The starting design was a 122-residue nanobody directed at a PTS EIIA type-4 domain-containing protein from Gemmatimonadota.

Target sequence: MSDGVEQETPVRAIVAGHGTFASGIISAVDQITGRGGQFVAFSNTGLGLDDIQGTLAAALDASHARVIFTDLPAGSCTMAVRRMIRDRPGVLLVTGINLSLLLDFAMQDDADPAHAVQAALDRGRASMVVHGA

Starting nanobody: DVQLVESGGGSVQAGGSLRLSCAASGRTSSIWFMAWFRQAPGKEREFVVAINWSDGSASYADSVKGRFTISVDNAKDTVYLQMNSLKPEDTAVYYCAAVLLYSRGRVMYQYWGLGTQVTVSS

The predicted pose of the binder on its target:
């Protein structure tokens, strides 16, 4: 009937971190929502700061992603991204992410990345509570 | 996996040119982009350039813009780096890297060649 060609989900964001942090958190988002396909996972294993910067910049250029999530507020991934985005207006960095943050981002269809990121950040922060007293 | 073999390195006087090649073999259909990095003695490895495997668009480090040009021949699974107006500070081992993106899981995997020496003398 129609061509039936399934469009590959556009890459909305890159997740970068240590070890299997990125692939692991994306797999959890995908298990819960089926929406993990909008992310590309990056691990810093074996890479120095400039390796990370160049590789992530090339990944942004090879996609339409405008958001990078990192596992920690500091460290090689975060520092590399901070250096790289100085020359790339419109690219946003969100550091120290958790699953609730990434889930909220994944469920939003907002075309404005800044609005989506802020909402996800608010949800991620709100999700960290202490029970018991 | 991919295997990467660099060639074309050597010695040249400042102002000269060299052309590097990186031939990829293995799961080359999964290559997302290819890149060159370099490491000078006593320094950390640094990014030089990347090229998108499918559309040929490239991103260069500021230090090489206007002097280096990358291209890809998908029929030969090979990337080339044309290096013009070479300077002594370009002296380094140049490493080819391939970044693969498997359609399932969308995890970036980075593979490295063994490197080729470029020496630029005054």
């Amino acid at each position: 009937m129609s061509d039936g060609v399934e469009q590959e989900t556009p890459v909305r964001a890159i997740v970068a971190g240590h070890g299997t942090f990125a692939s692991g958190i994306i797999s959890a988002v995908d298990q819960i929502t089926g929406r993990g396909g909008q992310f590309v996972a990056f691990s810093n294993t074996g890479l120095g700061l400039d390796d990370i910067q160049g590789t992530l910049a090339a990944a942004l250029d090879a996609s339409h992603a405008r958001v990078i999530f990192t596992d920690l507020p500091a460290g090689s991934c975060t520092m590399a991204v901070r250096r790289m985005i100085r020359d790339r207006p419109g690219v946003l960095l969100v550091t120290g992410i958790n699953l609730s943050l990434l889930l909220d981002f994944a469920m939003q269809d907002d075309a404005d990345p800044a609005h989506a990121v802020q909402a996800a950040l608010d949800r991620g922060r709100a999700s960290m509570v202490v029970h018991g007293a | 996996d991919v295997q990467l073999v660099e060639s074309g390195g050597g010695s040249v006087q400042a102002g000269g040119s060299l052309r590097l090649s990186c031939a990829a073999s293995g799961r080359t259909s999964s290559i997302w982009f290819m890149a060159w990095f370099r490491q000078a003695p006593g320094k950390e490895r640094e990014f030089v350039v990347a090229i998108n495997w499918s559309d040929g668009s490239a991103s260069y480090a500021d230090s090489v813009k206007g002097r280096f040009t990358i291209s890809v021949d998908n029929a030969k699974d090979t990337v080339y780096l044309q290096m013009n107006s070479l300077k002594p500070e370009d002296t380094a081992v140049y490493y080819c890297a391939a970044v693969l993106l498997y359609s399932r899981g969308r995890v970036m995997y980075q593979y490295w060649g063994l490197g080729t020496q470029v020496t630029v003398s005054s």

Residues are numbered sequentially along each chain, not by an antibody scheme. All structures and outcomes below were computed, and none was confirmed by experiment.

The nanobody's CDR3 lay along a target strand, with Arg106 and Met108 forming backbone hydrogen bonds to target Ala41. In CDR1, Trp32 and Phe33 covered the target helix bearing Ala58, Ala59 and Ala62, while Ser59 of CDR2 hydrogen-bonded to Asp61 on that helix. The framework also took part, notably through a salt bridge from Arg45 to target Asp51. Each mutant was made from, and compared with, the best design so far, called the parent.

## Mutant 1: Arg106Lys/Tyr109Val

The Arg106Lys/Tyr109Val mutant was predicted to bind far less tightly than the parent, and no reliable complex emerged. Arg106 had hydrogen-bonded to the backbone of target Thr9 and Gly37, whereas Tyr109 had no consistent target contact. Shrinking the tyrosine may have unsettled CDR3, but the two edits could not be separated.

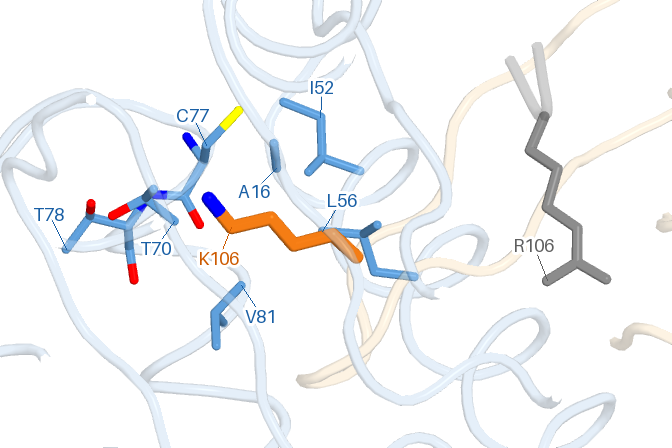
Arg106Lys laid onto the parent's pose, with target Ile52, Leu56 and Thr78 among the residues drawn; old side chains are gray, new ones orange and target residues blue. Throughout, dashed lines are the polar contacts of just the one model drawn; the text goes by what most predictions agree on, which may be fewer bonds.

## Mutant 2: Val107Thr

Val107Thr probably loosened binding. Threonine resembles valine in shape and still rested on target Ala41, though its hydroxyl may have been less suited to a methyl neighbor. Elsewhere, framework Glu44 came close to target Asp50, a potentially repulsive pairing. The parent was retained.

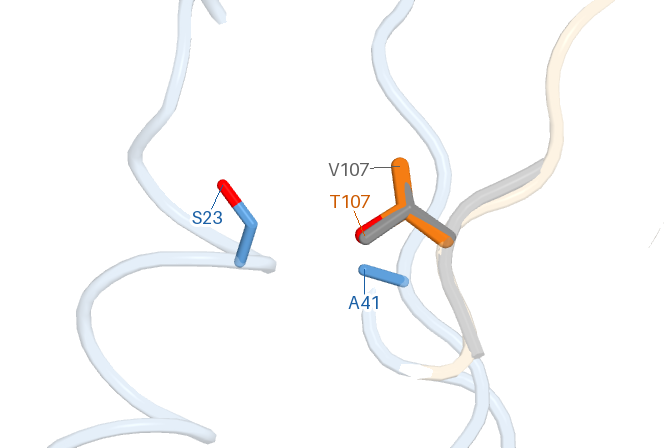
Val107Thr with target Ser23 and Ala41.

## Mutant 3: Phe33Glu/Leu101Val

With Phe33Glu/Leu101Val, predicted affinity fell steeply, and the nanobody could not be placed with confidence. One edit put a charge where a ring had covered target Ala58 and Ala59; the other shortened a CDR3 side chain that reached target Val40. Either could have disrupted nonpolar packing.

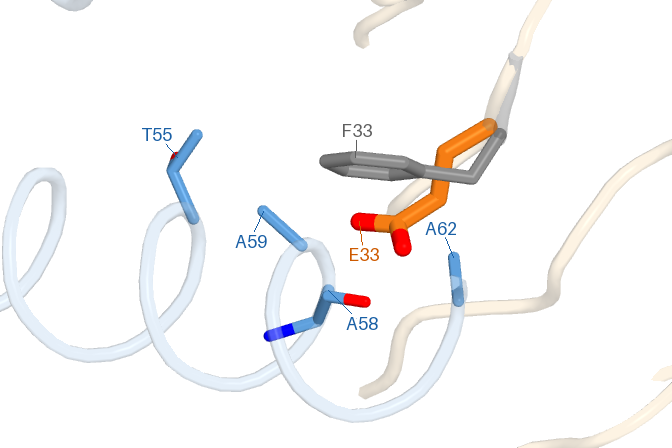
Phe33Glu laid onto the parent's pose, with target Thr55, Ala58, Ala59 and Ala62.

## Mutant 4: Phe33Tyr/Val107Thr/Met108Ile

Phe33Tyr/Val107Thr/Met108Ile severely impaired modelled binding and left the pose uncertain. Met108 had both paired with the target strand and fitted against target Val40, Phe42 and Ala59. Branched isoleucine may be unable to follow flexible methionine into that space, although the two added hydroxyls could also have contributed.

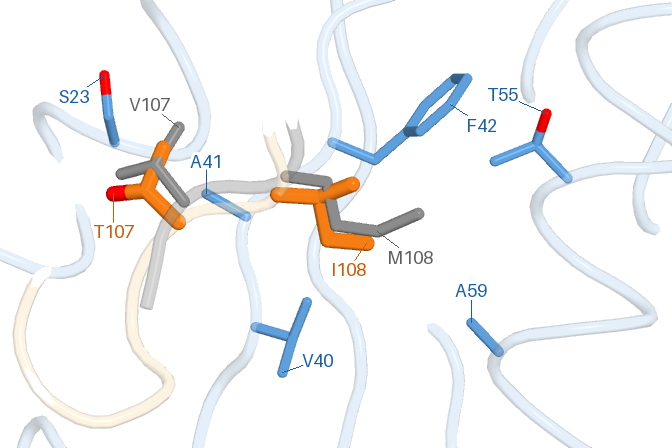
Met108Ile and Val107Thr with target Val40, Ala41, Phe42 and Ala59.

## Mutant 5: Met34Val

The Met34Val mutant was predicted to bind more tightly and became the parent. Neither residue at this CDR1 position consistently touched the target, and framework Phe37 even lost its contact with target Asp51. The contacts did not explain the gain; altered packing beneath CDR1 was one possibility.

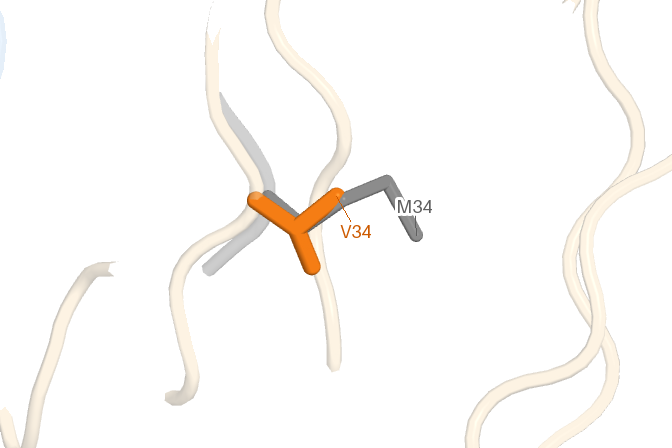
Met34Val, with no target residue near enough to draw.

## Mutant 6: Ser59Asn/Arg106Tyr

Ser59Asn/Arg106Tyr was probably much looser than the parent and yielded no dependable pose. In this parent, Arg106 formed a salt bridge with target Glu8 besides its hydrogen bonds to the target backbone, a combination that neutral tyrosine could not supply. Asparagine might also have disturbed the bond from position 59 to target Asp61.

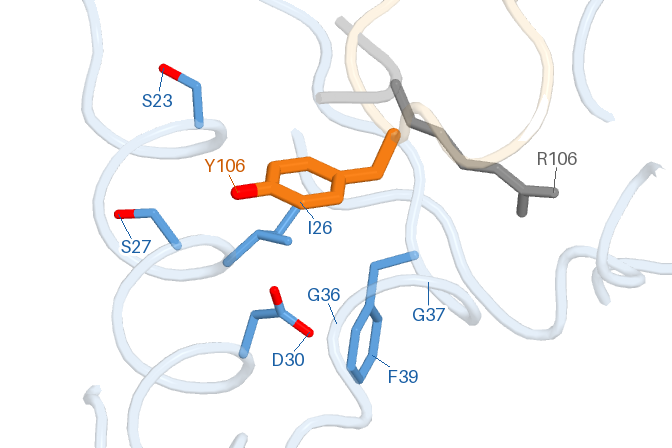
Arg106Tyr with target Ile26, Asp30, Gly37 and Phe39.

## Mutant 7: Arg106Lys/Gln110Ile

With Arg106Lys/Gln110Ile, predicted affinity increased, and both edits were carried forward. Lysine gave up the salt bridge to target Glu8 but kept the hydrogen bonds to the backbone of Thr9, Gly37 and Ala41. At position 110, a hydrogen bond to target Thr55 was exchanged for hydrophobic contact with target Leu47, and framework Phe37 regained target Asp51.

Neither edit could be credited alone. Lysine's acceptability here did suggest that the loss in mutant 1 involved Tyr109Val.

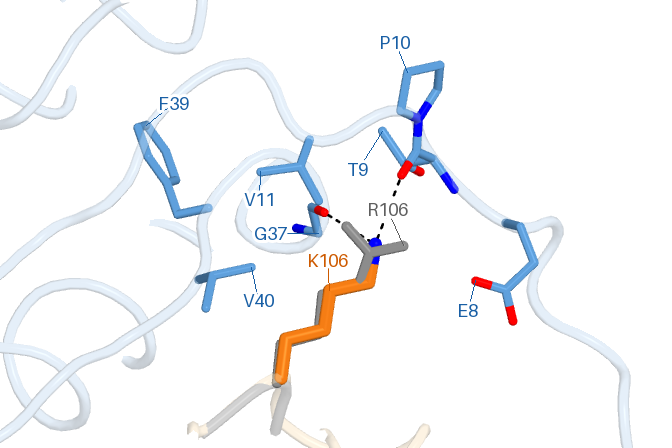
Arg106Lys with target Glu8, Thr9, Gly37 and Val40.

## Mutant 8: Trp32Gly/Val99Phe

Trp32Gly/Val99Phe brought a large impairment in computed binding, with no convincing complex. Trp32 had bridged the target's strand and helix, touching Val40, Ala59, Ala62 and Ser63, and glycine offered no side chain in its place. Val99 of CDR3 had only grazed target Thr55, so a bulky ring there may have added crowding.

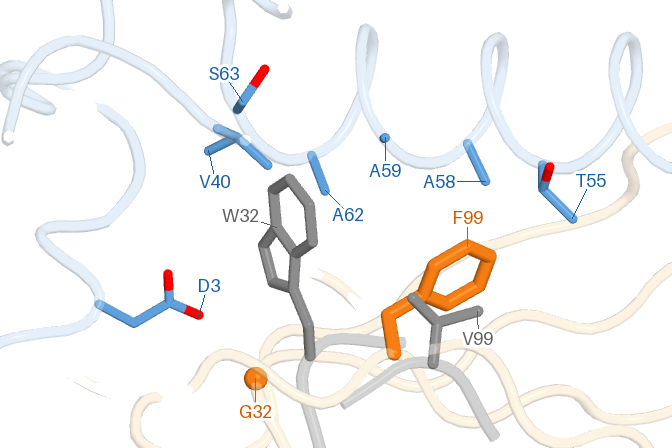
Trp32Gly and Val99Phe with target Val40, Thr55, Ala59, Ala62 and Ser63.

## Mutant 9: Phe33His

The Phe33His mutant was predicted to bind far less tightly, and its placement was uncertain. This edit isolated the ring lying on target Thr55, Ala58 and Ala59. Histidine is aromatic but smaller and more polar, so the methyl-rich patch appeared to need a larger, more hydrophobic cover.

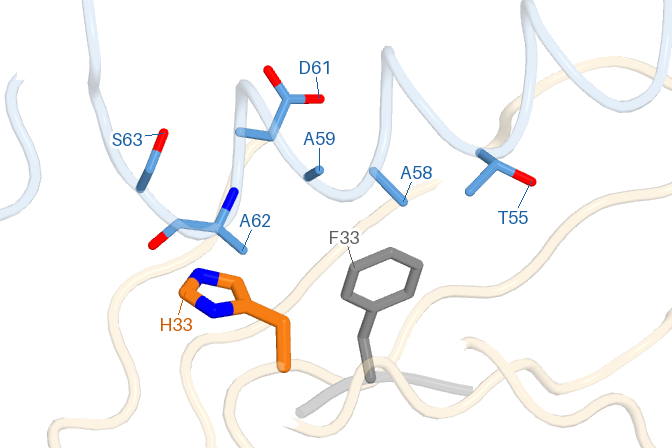
Phe33His with target Thr55, Ala58, Ala59 and Ala62.

## Mutant 10: Ser59Gly/Ile110Val

Ser59Gly/Ile110Val probably loosened binding a great deal. Glycine lacked the hydroxyl that had bonded to target Asp61, and valine, one carbon shorter than isoleucine, no longer reached target Leu47. Framework Phe47 also lost its backbone hydrogen bond to target Asp50. Two small truncations thus coincided with losses at three sites.

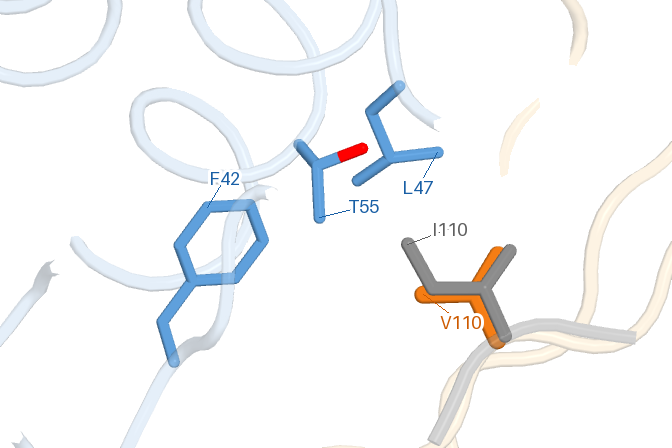
Ile110Val with target Phe42, Leu47 and Thr55.

## Mutant 11: Ala50His/Asn52His/Ile110Leu

With Ala50His/Asn52His/Ile110Leu, predicted affinity decreased. Leucine preserved the contact with target Leu47, and the two CDR2 histidines pressed more fully on the target helix, His50 at Ala58 and Asp61 and His52 at Ala62. However, the nanobody's Ser59 lost its hydrogen bond to Asp61, perhaps displaced by the added bulk. The extra packing did not appear to compensate.

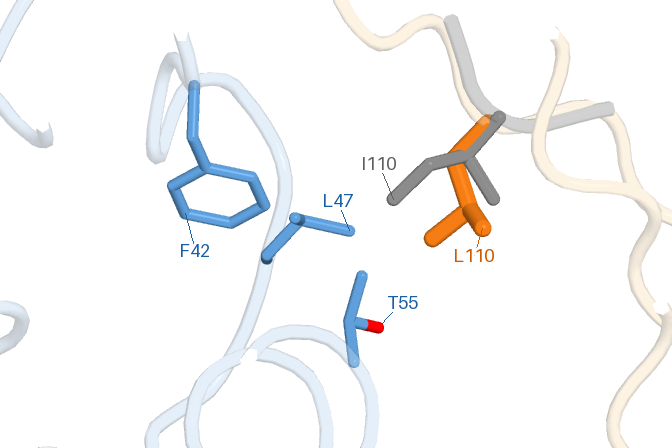
Ile110Leu with target Phe42, Leu47 and Thr55.

## Mutant 12: Gly105Val

Gly105Val enhanced modelled binding and was carried forward. Glycine at this CDR3 position had made no lasting contact, whereas valine settled against Ile26 and Ser27 on a second target helix. The gain plausibly came from covering fresh, partly hydrophobic surface without sacrificing existing contacts.

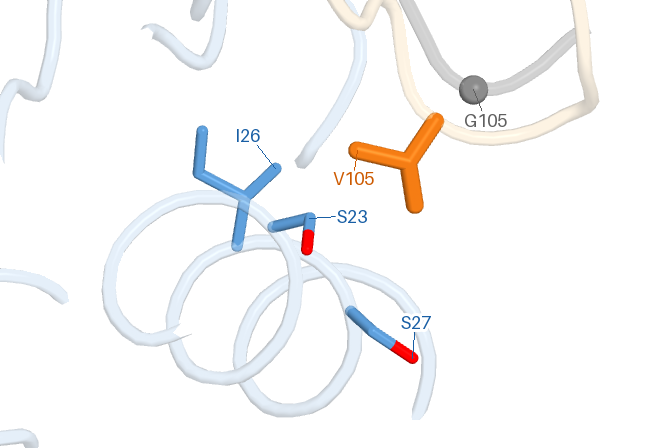
Gly105Val with target Ser23, Ile26 and Ser27.

## Mutant 13: Leu100Ala

The Leu100Ala mutant was predicted to bind about as tightly as the parent, which was retained. Neither side chain engaged the target consistently, so this CDR3 leucine seemed dispensable despite its nearness to interface residues.

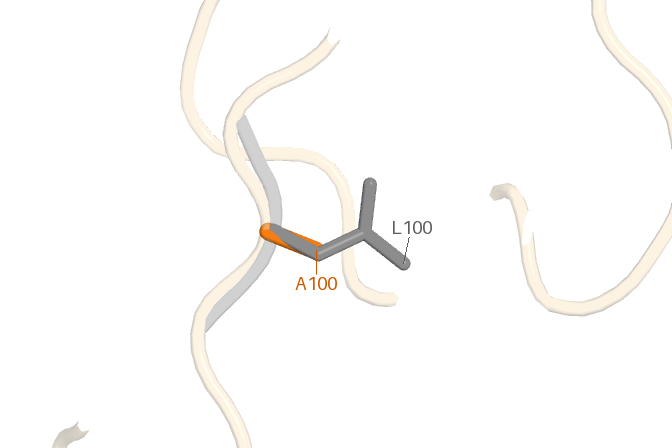
Leu100Ala, with no target residue within drawing range.

## Mutant 14: Val107Thr

In this parent, Val107Thr was probably neutral for binding and was not adopted. Valine had only brushed target Ser23 and Ala41; threonine sat more firmly on Ala41, and the nanobody's Trp32 picked up target Ser63. The same edit had been unfavorable in mutant 2, suggesting that its effect depended on the surrounding sequence.

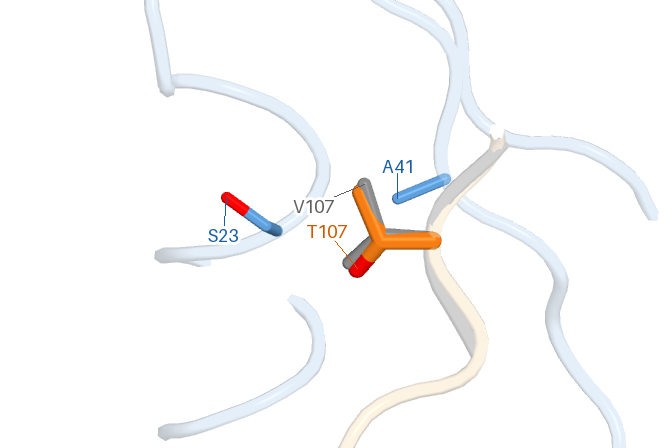
Val107Thr beside target Ser23 and Ala41.

## Mutant 15: Tyr102Glu/Ser103Gly/Val107Thr

With Tyr102Glu/Ser103Gly/Val107Thr, predicted affinity rose, and this mutant became the parent. CDR3 positions 102 and 103 had no stable target contacts before or after, while Thr107 again rested on target Ala41. Phe33 gained contact with target Thr55, and Lys106 shifted its packing from target Val40 to Gly37.

Since Val107Thr alone had been neutral, the gain probably required at least one of the other edits. Glycine might have eased the turn of the loop, but the contacts gave no clear explanation.

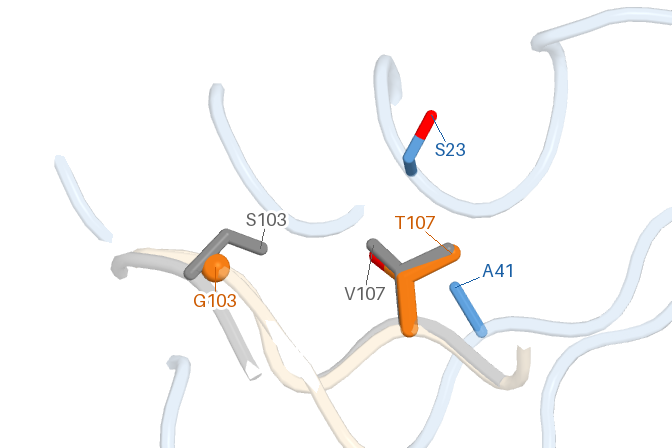
Val107Thr and Ser103Gly with target Ser23 and Ala41.

## Mutant 16: Leu101Tyr

Leu101Tyr had no net effect on computed binding, and leucine was kept. The ring maintained contact with target Val40 and extended to Val11, while framework Phe47 recovered its bond to target Asp50. Against this, Thr107 lost its packing on target Ala41 and Met108 on target Ala59, so gains and losses may have cancelled.

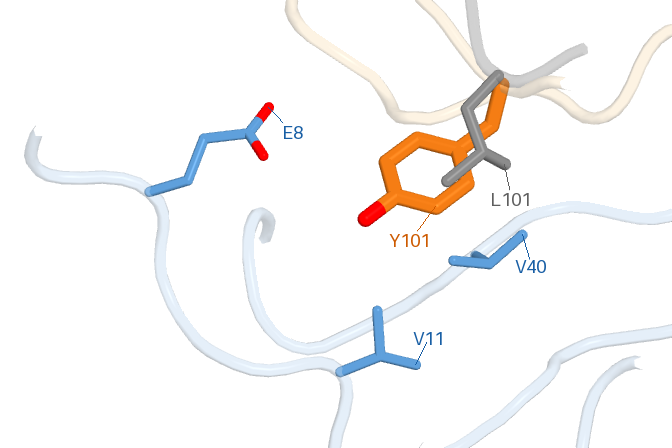
Leu101Tyr with target Glu8, Val11 and Val40.

## Mutant 17: Trp32Asn/Phe33Tyr/Leu101Gly

The Trp32Asn/Phe33Tyr/Leu101Gly mutant was predicted to bind far less tightly and gave no trustworthy pose. Both Trp32 and Leu101 had covered target Val40, and their replacements were small or polar. Together with a new hydroxyl at position 33, this probably stripped away much of the hydrophobic interface.

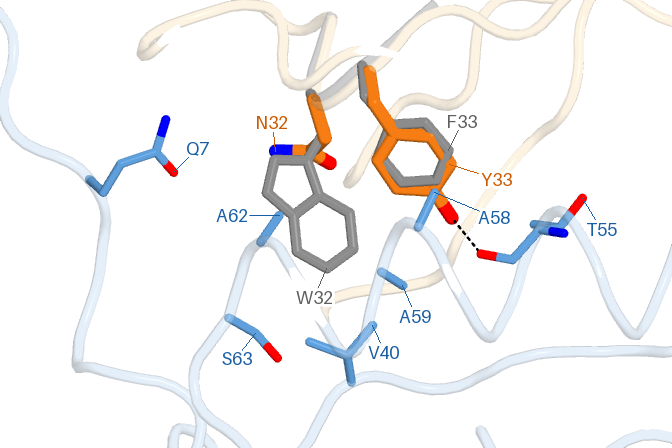
Phe33Tyr and Trp32Asn with target Val40, Thr55, Ala58, Ala59 and Ala62.

## Mutant 18: Phe33Tyr/Arg104Lys/Lys106Leu

Phe33Tyr/Arg104Lys/Lys106Leu was probably looser than the parent and was set aside. Tyr33 still covered target Ala58 and Ala59 and hydrogen-bonded to the backbone of Thr55, so the ring could be accommodated, although Trp32 lost target Val40. In CDR3, Lys104 failed to maintain arginine's salt bridge with target Asp30. Leu106 kept the backbone pairing with target Ala41 but had no side-chain donor for Thr9 and Gly37. These polar losses offered a plausible explanation.

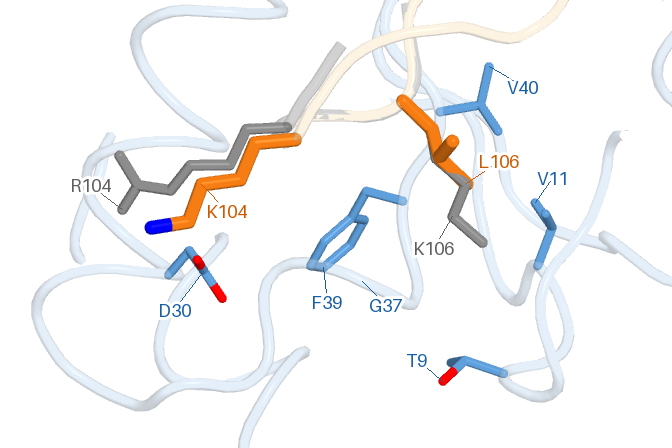
Lys106Leu and Arg104Lys with target Thr9, Asp30, Gly37 and Val40.

## The final design

The best design was mutant 15, carrying Met34Val/Tyr102Glu/Ser103Gly/Gly105Val/Arg106Lys/Val107Thr/Gln110Ile. It was predicted to bind far more tightly than the starting nanobody, with a confidently modelled interface.

Final nanobody: DVQLVESGGGSVQAGGSLRLSCAASGRTSSIWFVAWFRQAPGKEREFVVAINWSDGSASYADSVKGRFTISVDNAKDTVYLQMNSLKPEDTAVYYCAAVLLEGRVKTMYIYWGLGTQVTVSS

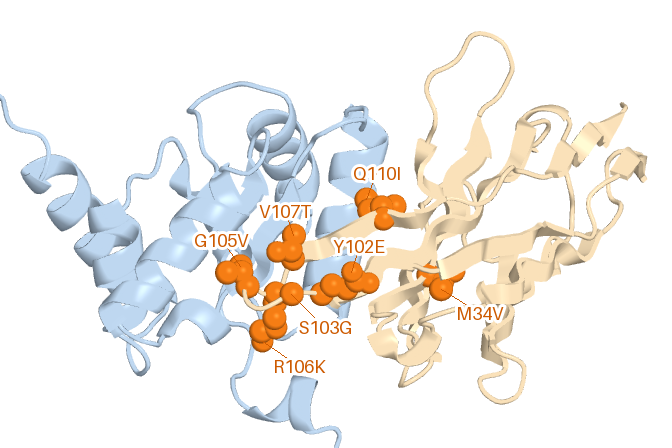
The final complex, with the target pale blue, the nanobody pale orange and side chains that differ from the start as orange spheres.

The predictions favored a binder that paired its backbone with target Ala41, through positions 106 and 108, and covered the neighboring surface with hydrophobic side chains. Trp32 and Phe33 served the alanine-rich helix, Met108 fitted against target Val40 and Phe42, and leucine or tyrosine at 101 also covered Val40. Val105 extended the interface to target Ile26, while position 110 appeared to need enough length to reach target Leu47.

Around this core, the favored designs had a long, positively charged donor at 106 for the backbone of target Thr9 and Gly37, Ser59 for target Asp61, and Arg45 and Arg104 for target Asp51 and Asp30. Evidence for most of these came from combined edits or contacts alone.

The clearest change to avoid was a smaller, more polar ring at 33. With less certainty, the predictions also argued against shrinking Trp32 or Tyr109, introducing branching at 108, or crowding CDR2 at the expense of the bond to target Asp61.